The target, a VOC domain-containing protein (residues unprefixed): MVVHTILYVADQKKSRDFYGALLGLDPVLDVPGMTEFKLSESHTLGLMPEAGIKRLLGDKIADPTKTNGIARAELYLHVENPDTMFAEALQLGARELSPVLERNWGDRAGYVLDFDGHVLAFSS

The starting antibody Fv (heavy chain H:, light chain L:, each numbered sequentially): VH: QVQLVQSGAEVKKPGASVKVSCKASGYGFRYRRFNWMRQAPGQGLEWMGWILLALDATTYADKFQGRVTFTLDTSISTAYMELSRLRSDDTAVYYCARKDYSMNRPLAVYWGQGTLVTVSS VL: DVVMTQSPLSLPVTLGQPASISCRSSQSLLLSPNIYLLHWYLQKPGQSPQLLIYLASKRASGVPDRFSGSGSGTDFTLKISRVEAEDVGVYYCMQSVFDPYTFGQGTKLEIK

The two are predicted to dock like this:
């Protein structure tokens, strides 16, 4: 099974540049309406304009531009160096939500918020 | 393997400009932060600033603001540092360095071999 | 500017013995709890600098485990448990919290 996680973003170019710099990856697809980064053999991160998904789904979806800032999901990344990625995220303009700490479920994890209110966790 | 290859040594007169090139191997050039440092003969390291093309972001140390320009040419994977209105105390070896990491590897920083710029009257 | 002060500036060491280098910053280098943007570089004779330690205590790729870093706030230490001939060079600490990024003066390690 291959999984795509699609984040709805206000500014596709801005988010592409943020995630490209944060992940240290070139996109494998970068066209109007979709940017994709291959996170692993089976998982792709996609970035889609909020207006695009609203046009596609119409009145049956609440307007994503009006729900920005209320998190409903997170991207929990198991990475080799969570401290480095967390620090880079902050220097790229992400907002700190919780520092990199030992968590009671056994991971060492830190949390940030991207420009659109998506939560990112960096864990080892 | 990432290699950074810098342009050759230069001799300049005071008031002139110099443009040092730094050619990087490979992929991800747009999404990597390039730092520039210098080292005067027999002295320590001094940070000049960085550029990250992906964010259209450039930071210059205040000391160099107004005299230094960083640019990138993605078509030939080359970073440039131009320093204008040269003075004798700008004589130094100039280094480019690229910070590299990925989700699956620890941090690496690759340095160019250095470019000696001599400013003499 | 954040001033980075290294001690000692000259460090003659007998081969096989431990070595320790201190770095003090004029301001805290804390970015977030447990994250200090303090790094150590080695410049071997005639070479460009190379990263040894990042985030105060993490070894860069390929760095032998005889190198270790520690510290917090404003006071940081690089230790070499057993100095080898290849360790000769100038050691720099560097901070990347505040613009401009700044280096210490350097510590020249020599085999005596």
């Amino acid at each position: 099974m291959v999984v795509h996680t699609i984040l709805y973003v206000a500014d596709q170019k801005k988010s592409r540049d943020f995630y490209g710099a944060l992940l240290g990856l070139d996109p494998v697809l970068d066209v109007p309406g979709m940017t994709e980064f291959k996170l692993s053999e089976s998982h792709t991160l996609g970035l889609m304009p909020e207006a695009g998904i609203k046009r596609l789904l119409g009145d049956k979806i609440a307007d994503p531009t009006k729900t920005n800032g209320i998190a409903r999901a997170e991207l929990y990344l198991h990475v080799e160096n969570p401290d480095t990625m967390f620090a880079e995220a902050l220097q790229l303009g992400a907002r700190e939500l919780s520092p990199v700490l030992e968590r009671n479920w056994g991971d060492r994890a830190g949390y940030v918020l991207d420009f659109d209110g998506h939560v990112l966790a960096f864990s080892s | 393997q990432v290699q950074l290859v810098q342009s050759g040594a230069e001799v300049k007169k005071p008031g002139a400009s110099v443009k040092v090139s730094c050619k990087a191997s490979g992929y991800g050039f747009r999404y990597r932060r390039f730092n520039w440092m210098r080292q005067a003969p027999g002295q320590g390291l001094e940070w000049m600033g960085w550029i990250l093309l992906a964010l259209d972001a450039t930071t210059y140390a205040d000391k160099f603001q107004g005299r230094v320009t960083f640019t990138l040419d993605t078509s030939i994977s080359t970073a440039y540092m131009e320093l204008s209105r040269l003075r004798s105390d700008d004589t130094a070896v100039y280094y480019c360095a690229r910070k590299d990491y990925s989700m699956n590897r620890p941090l690496a920083v690759y340095w160019g071999q250095g470019t000696l710029v001599t400013v003499s009257s | 500017d954040v001033v980075m002060t290294q001690s000692p500036l000259s460090l003659p060491v007998t081969l096989g013995q431990p070595a320790s280098i201190s770095c003090r910053s004029s301001q805290s280098l804390l970015l977030s709890p447990n994250i200090y943007l303090l790094h150590w570089y080695l410049q071997k004779p005639g070479q460009s600098p190379q990263l040894l330690i990042y985030l105060a205590s993490k070894r860069a790729s390929g760095v032998p485990d005889r190198f270790s870093g520690s510290g917090s706030g404003t006071d940081f230490t690089l230790k070499i448990s057993r100095v080898e001939a290849e360790d000769v060079g100038v050691y720099y600490c560097m901070q990347s919290v505040f613009d401009p990024y700044t280096f210490g003066q350097g510590t020249k390690l020599e085999i005596k």

All structures and binding effects here are computed predictions rather than measurements.

## Round 1: H:S102G

Is H:S102G a favourable change for binding the target?

Result: Yes, it is predicted to be favourable, and becomes the reference.

Serine and glycine alike only graze Leu23 from CDR-H3. Elsewhere, H:Tyr31 gains a hydrogen bond to Arg16 and packing against Asp17, while L:Tyr54 stops packing against Asn81. Glycine may let the loop settle differently, but its own contacts do not explain the gain.

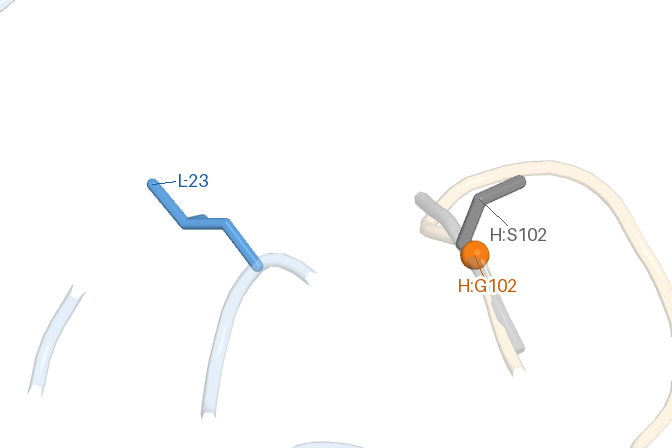
H:S102G beside Leu23, with the old side chain gray, the new one orange and target residues blue. Only one of the repeated predictions is pictured each time, with dashes for its possible hydrogen bonds; a bond that most other predictions lack is treated as absent in the text.

## Round 2: H:L55M/L:Y54F

Would H:L55M/L:Y54F be a gain or a loss for binding?

Result: A predicted gain, and both changes carry forward.

In CDR-H2, H:Leu55 rests against Leu92, whereas the longer, more flexible methionine lies against the helical Asp17. Framework position L:54 only brushes Asn81 and Thr84, with or without its hydroxyl. Either change could be responsible.

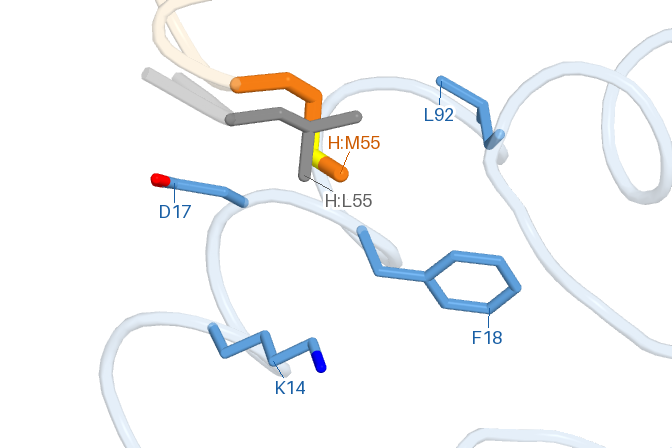
H:L55M with Asp17, Phe18 and Leu92.

## Round 3: H:Y31M/H:G102E

Does H:Y31M/H:G102E leave the target bound more firmly than the reference does?

Result: No, less firmly in the model, so the reference stands.

In CDR-H1, the H:Tyr31 ring covers Gly20, Ala21 and Pro27; methionine keeps only Gly20. H:Glu102 brings a charge near Leu23 and Gly24 with little contact. H:Tyr101 loses its hydrogen bonds to Ala21 and Glu88, and H:Arg105 its bond to Gly24, suggesting that CDR-H3 is also disturbed.

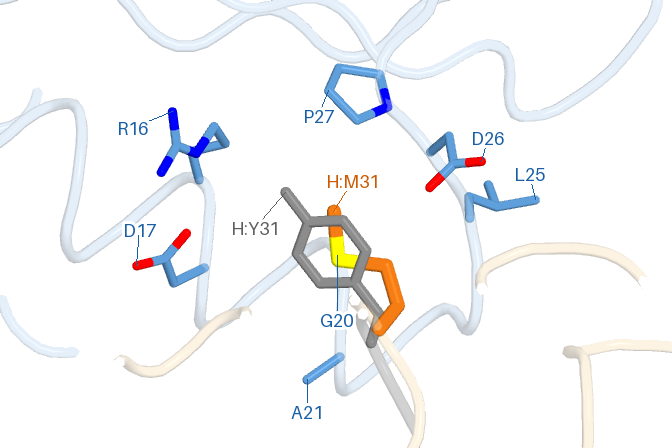
H:Y31M with Gly20, Ala21 and Pro27.

## Round 4: H:M103I/L:K58Y

Is H:M103I/L:K58Y an improvement over the reference?

Result: Yes, a computed improvement, and both changes are kept.

H:Ile103 retains methionine's contacts with Leu23 and Leu39, gives up Val79 and Met85, and moves its backbone hydrogen bond from Glu80 to Leu23. In CDR-L2, L:Lys58 forms a salt bridge with Asp83 but sits near the positive Arg108. Tyrosine hydrogen-bonds to Asp83 and adds packing against Asn81, plausibly holding on without that repulsion. H:Met55 also gains Phe18 and Phe115.

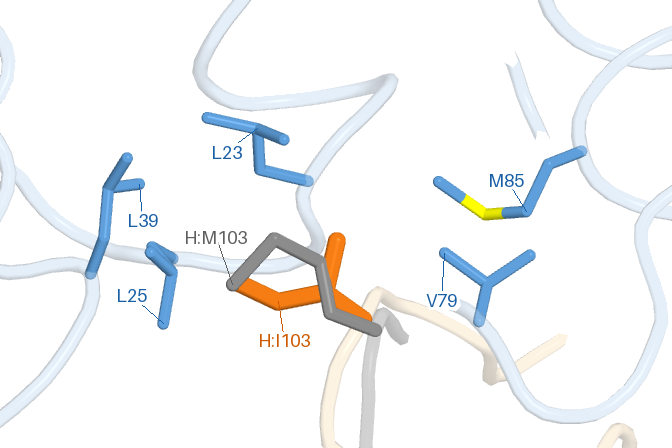
H:M103I with Leu23, Leu39, Val79 and Met85.

## Round 5: H:Y31Q/H:Y101N

After H:Y31Q/H:Y101N, does binding go down?

Result: Yes, predicted binding goes down, and neither change is kept.

H:Gln31 touches Gly20 and Leu25 and hydrogen-bonds to Asp26, but abandons Asp17, Ala21 and Pro27. H:Asn101 trades tyrosine's contacts with Ala21, Leu22 and Glu88 for a bond to the Thr84 backbone. Salt bridges from H:Arg30 to Asp17 and H:Asp56 to Lys13 also disappear. The new hydrogen bonds apparently cannot repay these losses.

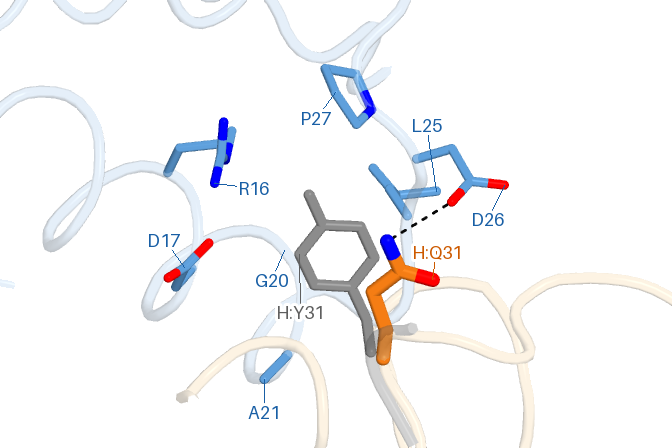
H:Y31Q with Gly20, Leu25 and Asp26.

## Round 6: H:M55L/H:Y101N/L:L37M/L:Y58R

What does H:M55L/H:Y101N/L:L37M/L:Y58R do to binding?

Result: It greatly impairs predicted binding; the reference stays.

H:Leu55 loses methionine's hold on Asp17, Phe18 and Phe115, and H:Asn101 scarcely engages the target. L:Arg58 restores the Asp83 salt bridge but again puts positive charge near Arg108. Although L:Met37 gains packing against Ala87, salt bridges to Glu88 and Lys13 vanish elsewhere. No single change can be blamed.

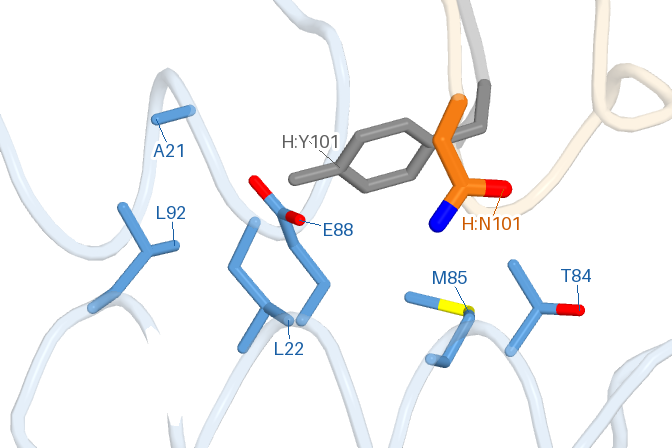
H:Y101N with Ala21, Thr84 and Glu88.

## Round 7: H:Y101V

Is H:Y101V a favourable change?

Result: Neutral in the prediction, neither favourable nor harmful, so tyrosine stays.

Valine still packs against Glu88, but loses Leu22 and the hydrogen bonds to Ala21 and Glu88, while H:Leu107 gains packing against Thr84. This isolated change suggests that those bonds are dispensable. Packing against Glu88, which asparagine fails to keep, may matter more.

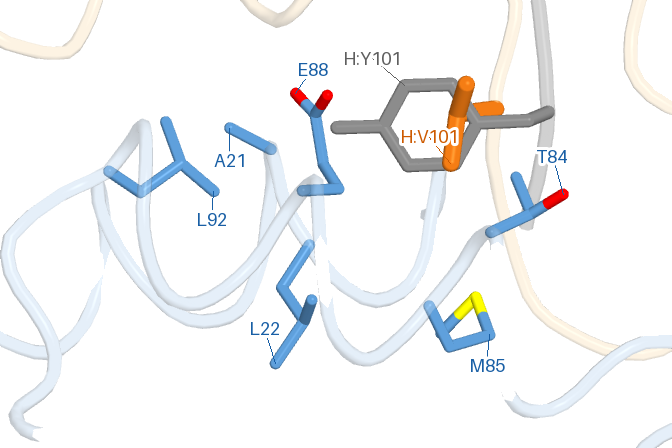
H:Y101V with Ala21, Leu22 and Glu88.

## Round 8: H:R30Y/L:L55H

Would H:R30Y/L:L55H be a gain or a loss?

Result: A large predicted loss, and both changes are dropped.

H:Arg30 forms a salt bridge with Asp17 despite the nearby Lys13 and Arg16. Tyrosine hydrogen-bonds to Asp17 and lies against it, but offers no opposite charge. L:His55 contacts Thr84 where leucine contacts Asp83, and L:Ser32 loses its bond to Glu96. The damage could arise in either chain.

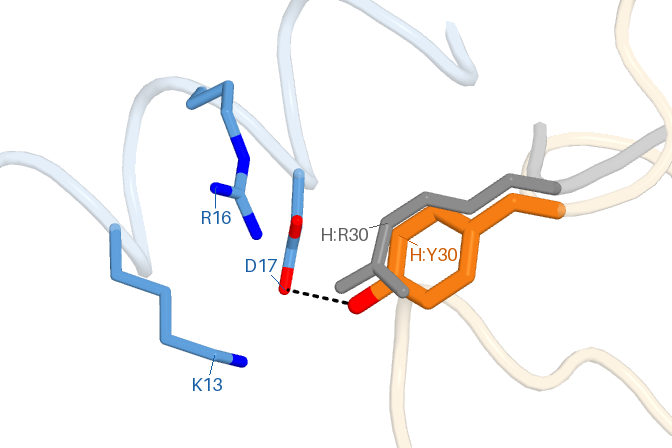
H:R30Y with Lys13, Arg16 and Asp17.

## Round 9: H:G28L/H:T58I/L:S96T/L:F98H

Does H:G28L/H:T58I/L:S96T/L:F98H leave the target bound more firmly?

Result: Yes, more firmly as modelled, and all four enter the reference.

Where H:Gly28 hardly reaches Asp26, leucine lies along Gly24 and Leu25 and bonds to Asp26 through its backbone. H:Tyr31 adds Asp26, and H:Arg32 bonds to the Ala21 backbone. Positions H:58 and L:98 make no steady contact before or after, and L:Thr96 loses serine's backbone bond to Gln91. H:Leu28 is therefore the likeliest contributor, though it is not tested alone.

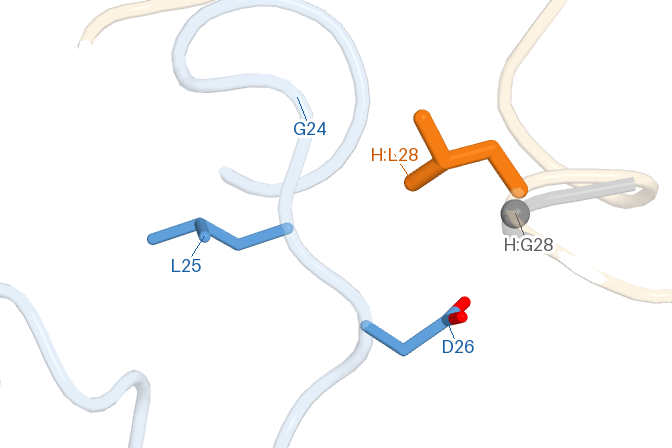
H:G28L with Gly24, Leu25 and Asp26.

## Round 10: H:L28G/H:R30G/H:I103L/L:Y58H

Is H:L28G/H:R30G/H:I103L/L:Y58H an improvement over the reference?

Result: No, it is a predicted step backward and is set aside.

The glycines give up the Gly24 and Leu25 packing and the Asp17 salt bridge. H:Leu103 keeps the backbone bond to Leu23 but packs against Leu39 instead. L:His58 still bonds to Asp83, without tyrosine's packing there or against Asn81. Reduced side-chain contact plausibly explains the decline.

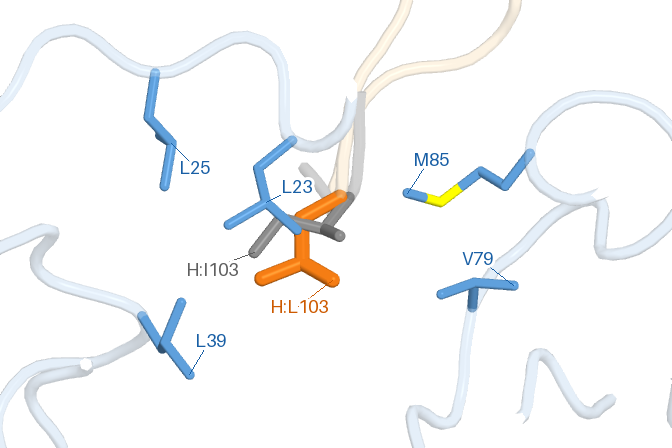
H:I103L with Leu23 and Leu39.

## Round 11: H:Y31L/H:L107W

After H:Y31L/H:L107W, does binding go down?

Result: Yes, computed binding falls sharply, and the reference holds.

H:Trp107 packs against Thr84 and Glu88 and hydrogen-bonds to the latter, where leucine only skims Thr84. But H:Leu31 keeps just Gly20 and Ala21, H:Leu28 and H:Met55 lose their backbone bonds, and H:Met55 leaves Phe18. Either the missing tyrosine ring or the bulky tryptophan may unseat these loops.

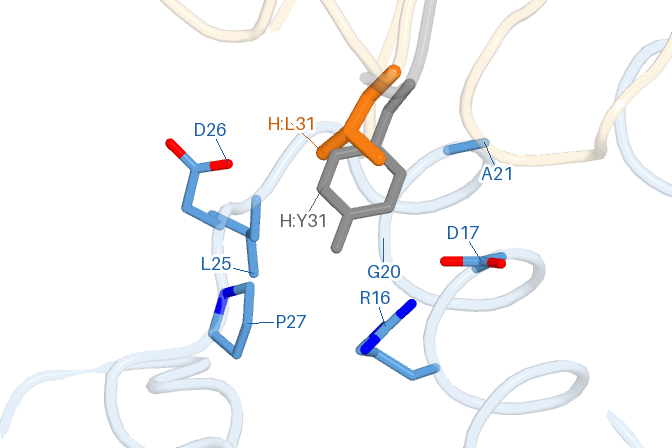
H:Y31L with Asp17, Gly20, Ala21 and Pro27.

## Round 12: H:Y31P/H:M55I/H:I103M/L:F54Y

What does H:Y31P/H:M55I/H:I103M/L:F54Y do to binding?

Result: It severely impairs modelled binding, and nothing carries forward.

H:Pro31 retains only Asp17 and Gly20, and H:Leu28 loses its hold, perhaps because proline constrains CDR-H1. H:Ile55 touches Asp17 but misses Phe18, Leu92 and Phe115. H:Met103 adds Leu39, Val79 and Met85 while losing the Leu23 backbone bond, and L:Tyr54 bonds to Asn81. These additions evidently do not compensate.

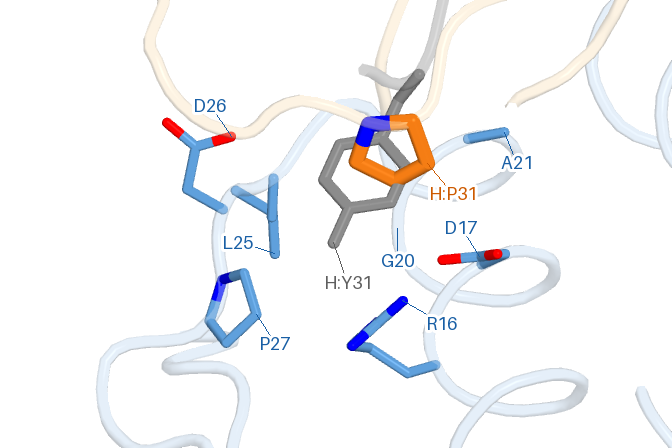
H:Y31P with Asp17, Gly20 and Asp26.

## Round 13: H:Y101R/L:L37Y

Is H:Y101R/L:L37Y favourable for binding?

Result: No, it is predicted to be strongly unfavourable and is discarded.

In the reference, H:Tyr101 engages Ala21, Leu22 and Glu88, while L:Leu37 lightly touches Ala87 and Gln91. Arginine might seem a natural partner for Glu88, but the variant cannot be placed reliably on the target, so contacts cannot explain the loss.

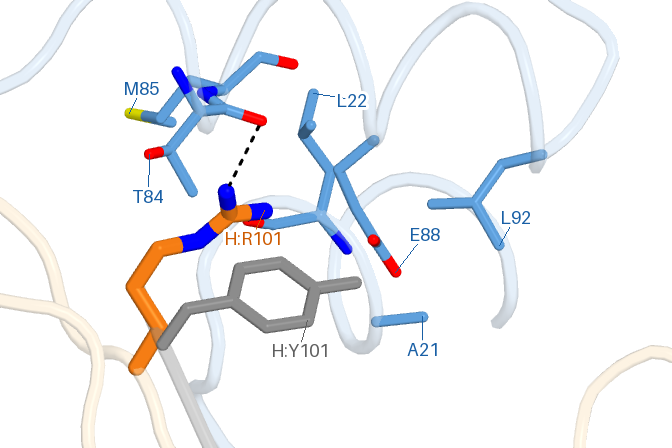
H:Y101R with Ala21, Leu22 and Glu88.

## Round 14: H:L28A/H:G102S/H:I103M/L:Y58N

Would H:L28A/H:G102S/H:I103M/L:Y58N be a gain or a loss?

Result: A predicted loss, leaving the reference unchanged.

H:Ala28 keeps the Asp26 backbone bond but no longer covers Gly24 and Leu25. H:Ser102, like glycine, makes little contact. H:Met103 regains Val79 and Met85 and shifts its backbone bond to Glu80, while L:Asn58 bonds to Asn81 and leaves Asp83. The serine also reverses round 1's gain, so it may share the cost with the lost packing.

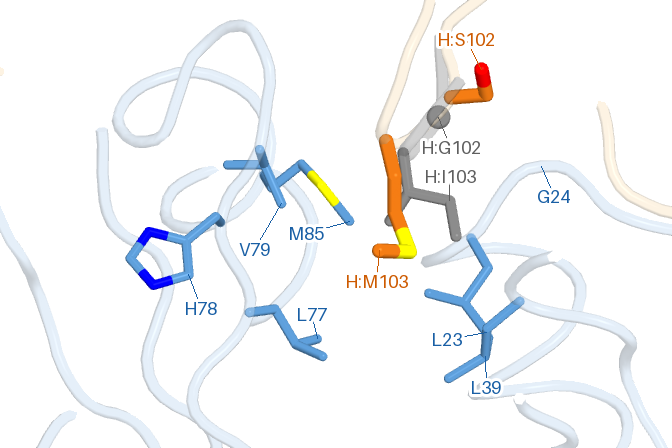
H:I103M/H:G102S with Leu23, Val79 and Met85.

## What the target wants

The best design comes from round 9 and is predicted to bind far better than the start, with a confidently modelled interface. It carries H:G28L/H:L55M/H:T58I/H:S102G/H:M103I and L:Y54F/L:K58Y/L:S96T/L:F98H.

Its sequence: VH: QVQLVQSGAEVKKPGASVKVSCKASGYLFRYRRFNWMRQAPGQGLEWMGWILLAMDAITYADKFQGRVTFTLDTSISTAYMELSRLRSDDTAVYYCARKDYGINRPLAVYWGQGTLVTVSS VL: DVVMTQSPLSLPVTLGQPASISCRSSQSLLLSPNIYLLHWYLQKPGQSPQLLIFLASYRASGVPDRFSGSGSGTDFTLKISRVEAEDVGVYYCMQTVHDPYTFGQGTKLEIK

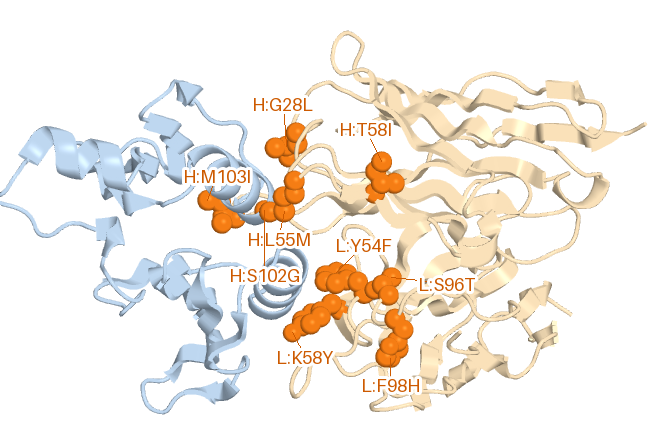
The final complex, with the target pale blue, the binder pale orange and side chains that differ from the start as orange spheres.

Along the target's helix and loop from Asp17 to Pro27, the predictions favour a nonpolar leucine at H:28, a positive arginine at H:30 and a broad tyrosine ring at H:31. They also favour a flexible methionine at H:55 reaching Phe18 and Phe115, glycine at H:102 and isoleucine at H:103 against Leu23. Of these, only the glycine's benefit is shown in isolation.

Around Glu88, the favoured design has a salt bridge from H:Lys99 and packing from H:101, where tyrosine and valine serve about equally. An uncharged tyrosine at L:58 and leucine at L:55 meet Asp83, while the untested L:Leu31, L:Ser32, L:Pro33 and L:Ile35 cover the patch around Phe86 and Pro99.

The predictions disfavour combinations that replace H:Tyr31, shorten H:Leu28, remove H:Arg30, put asparagine or arginine at H:101, or return positive charge to L:58 beside Arg108.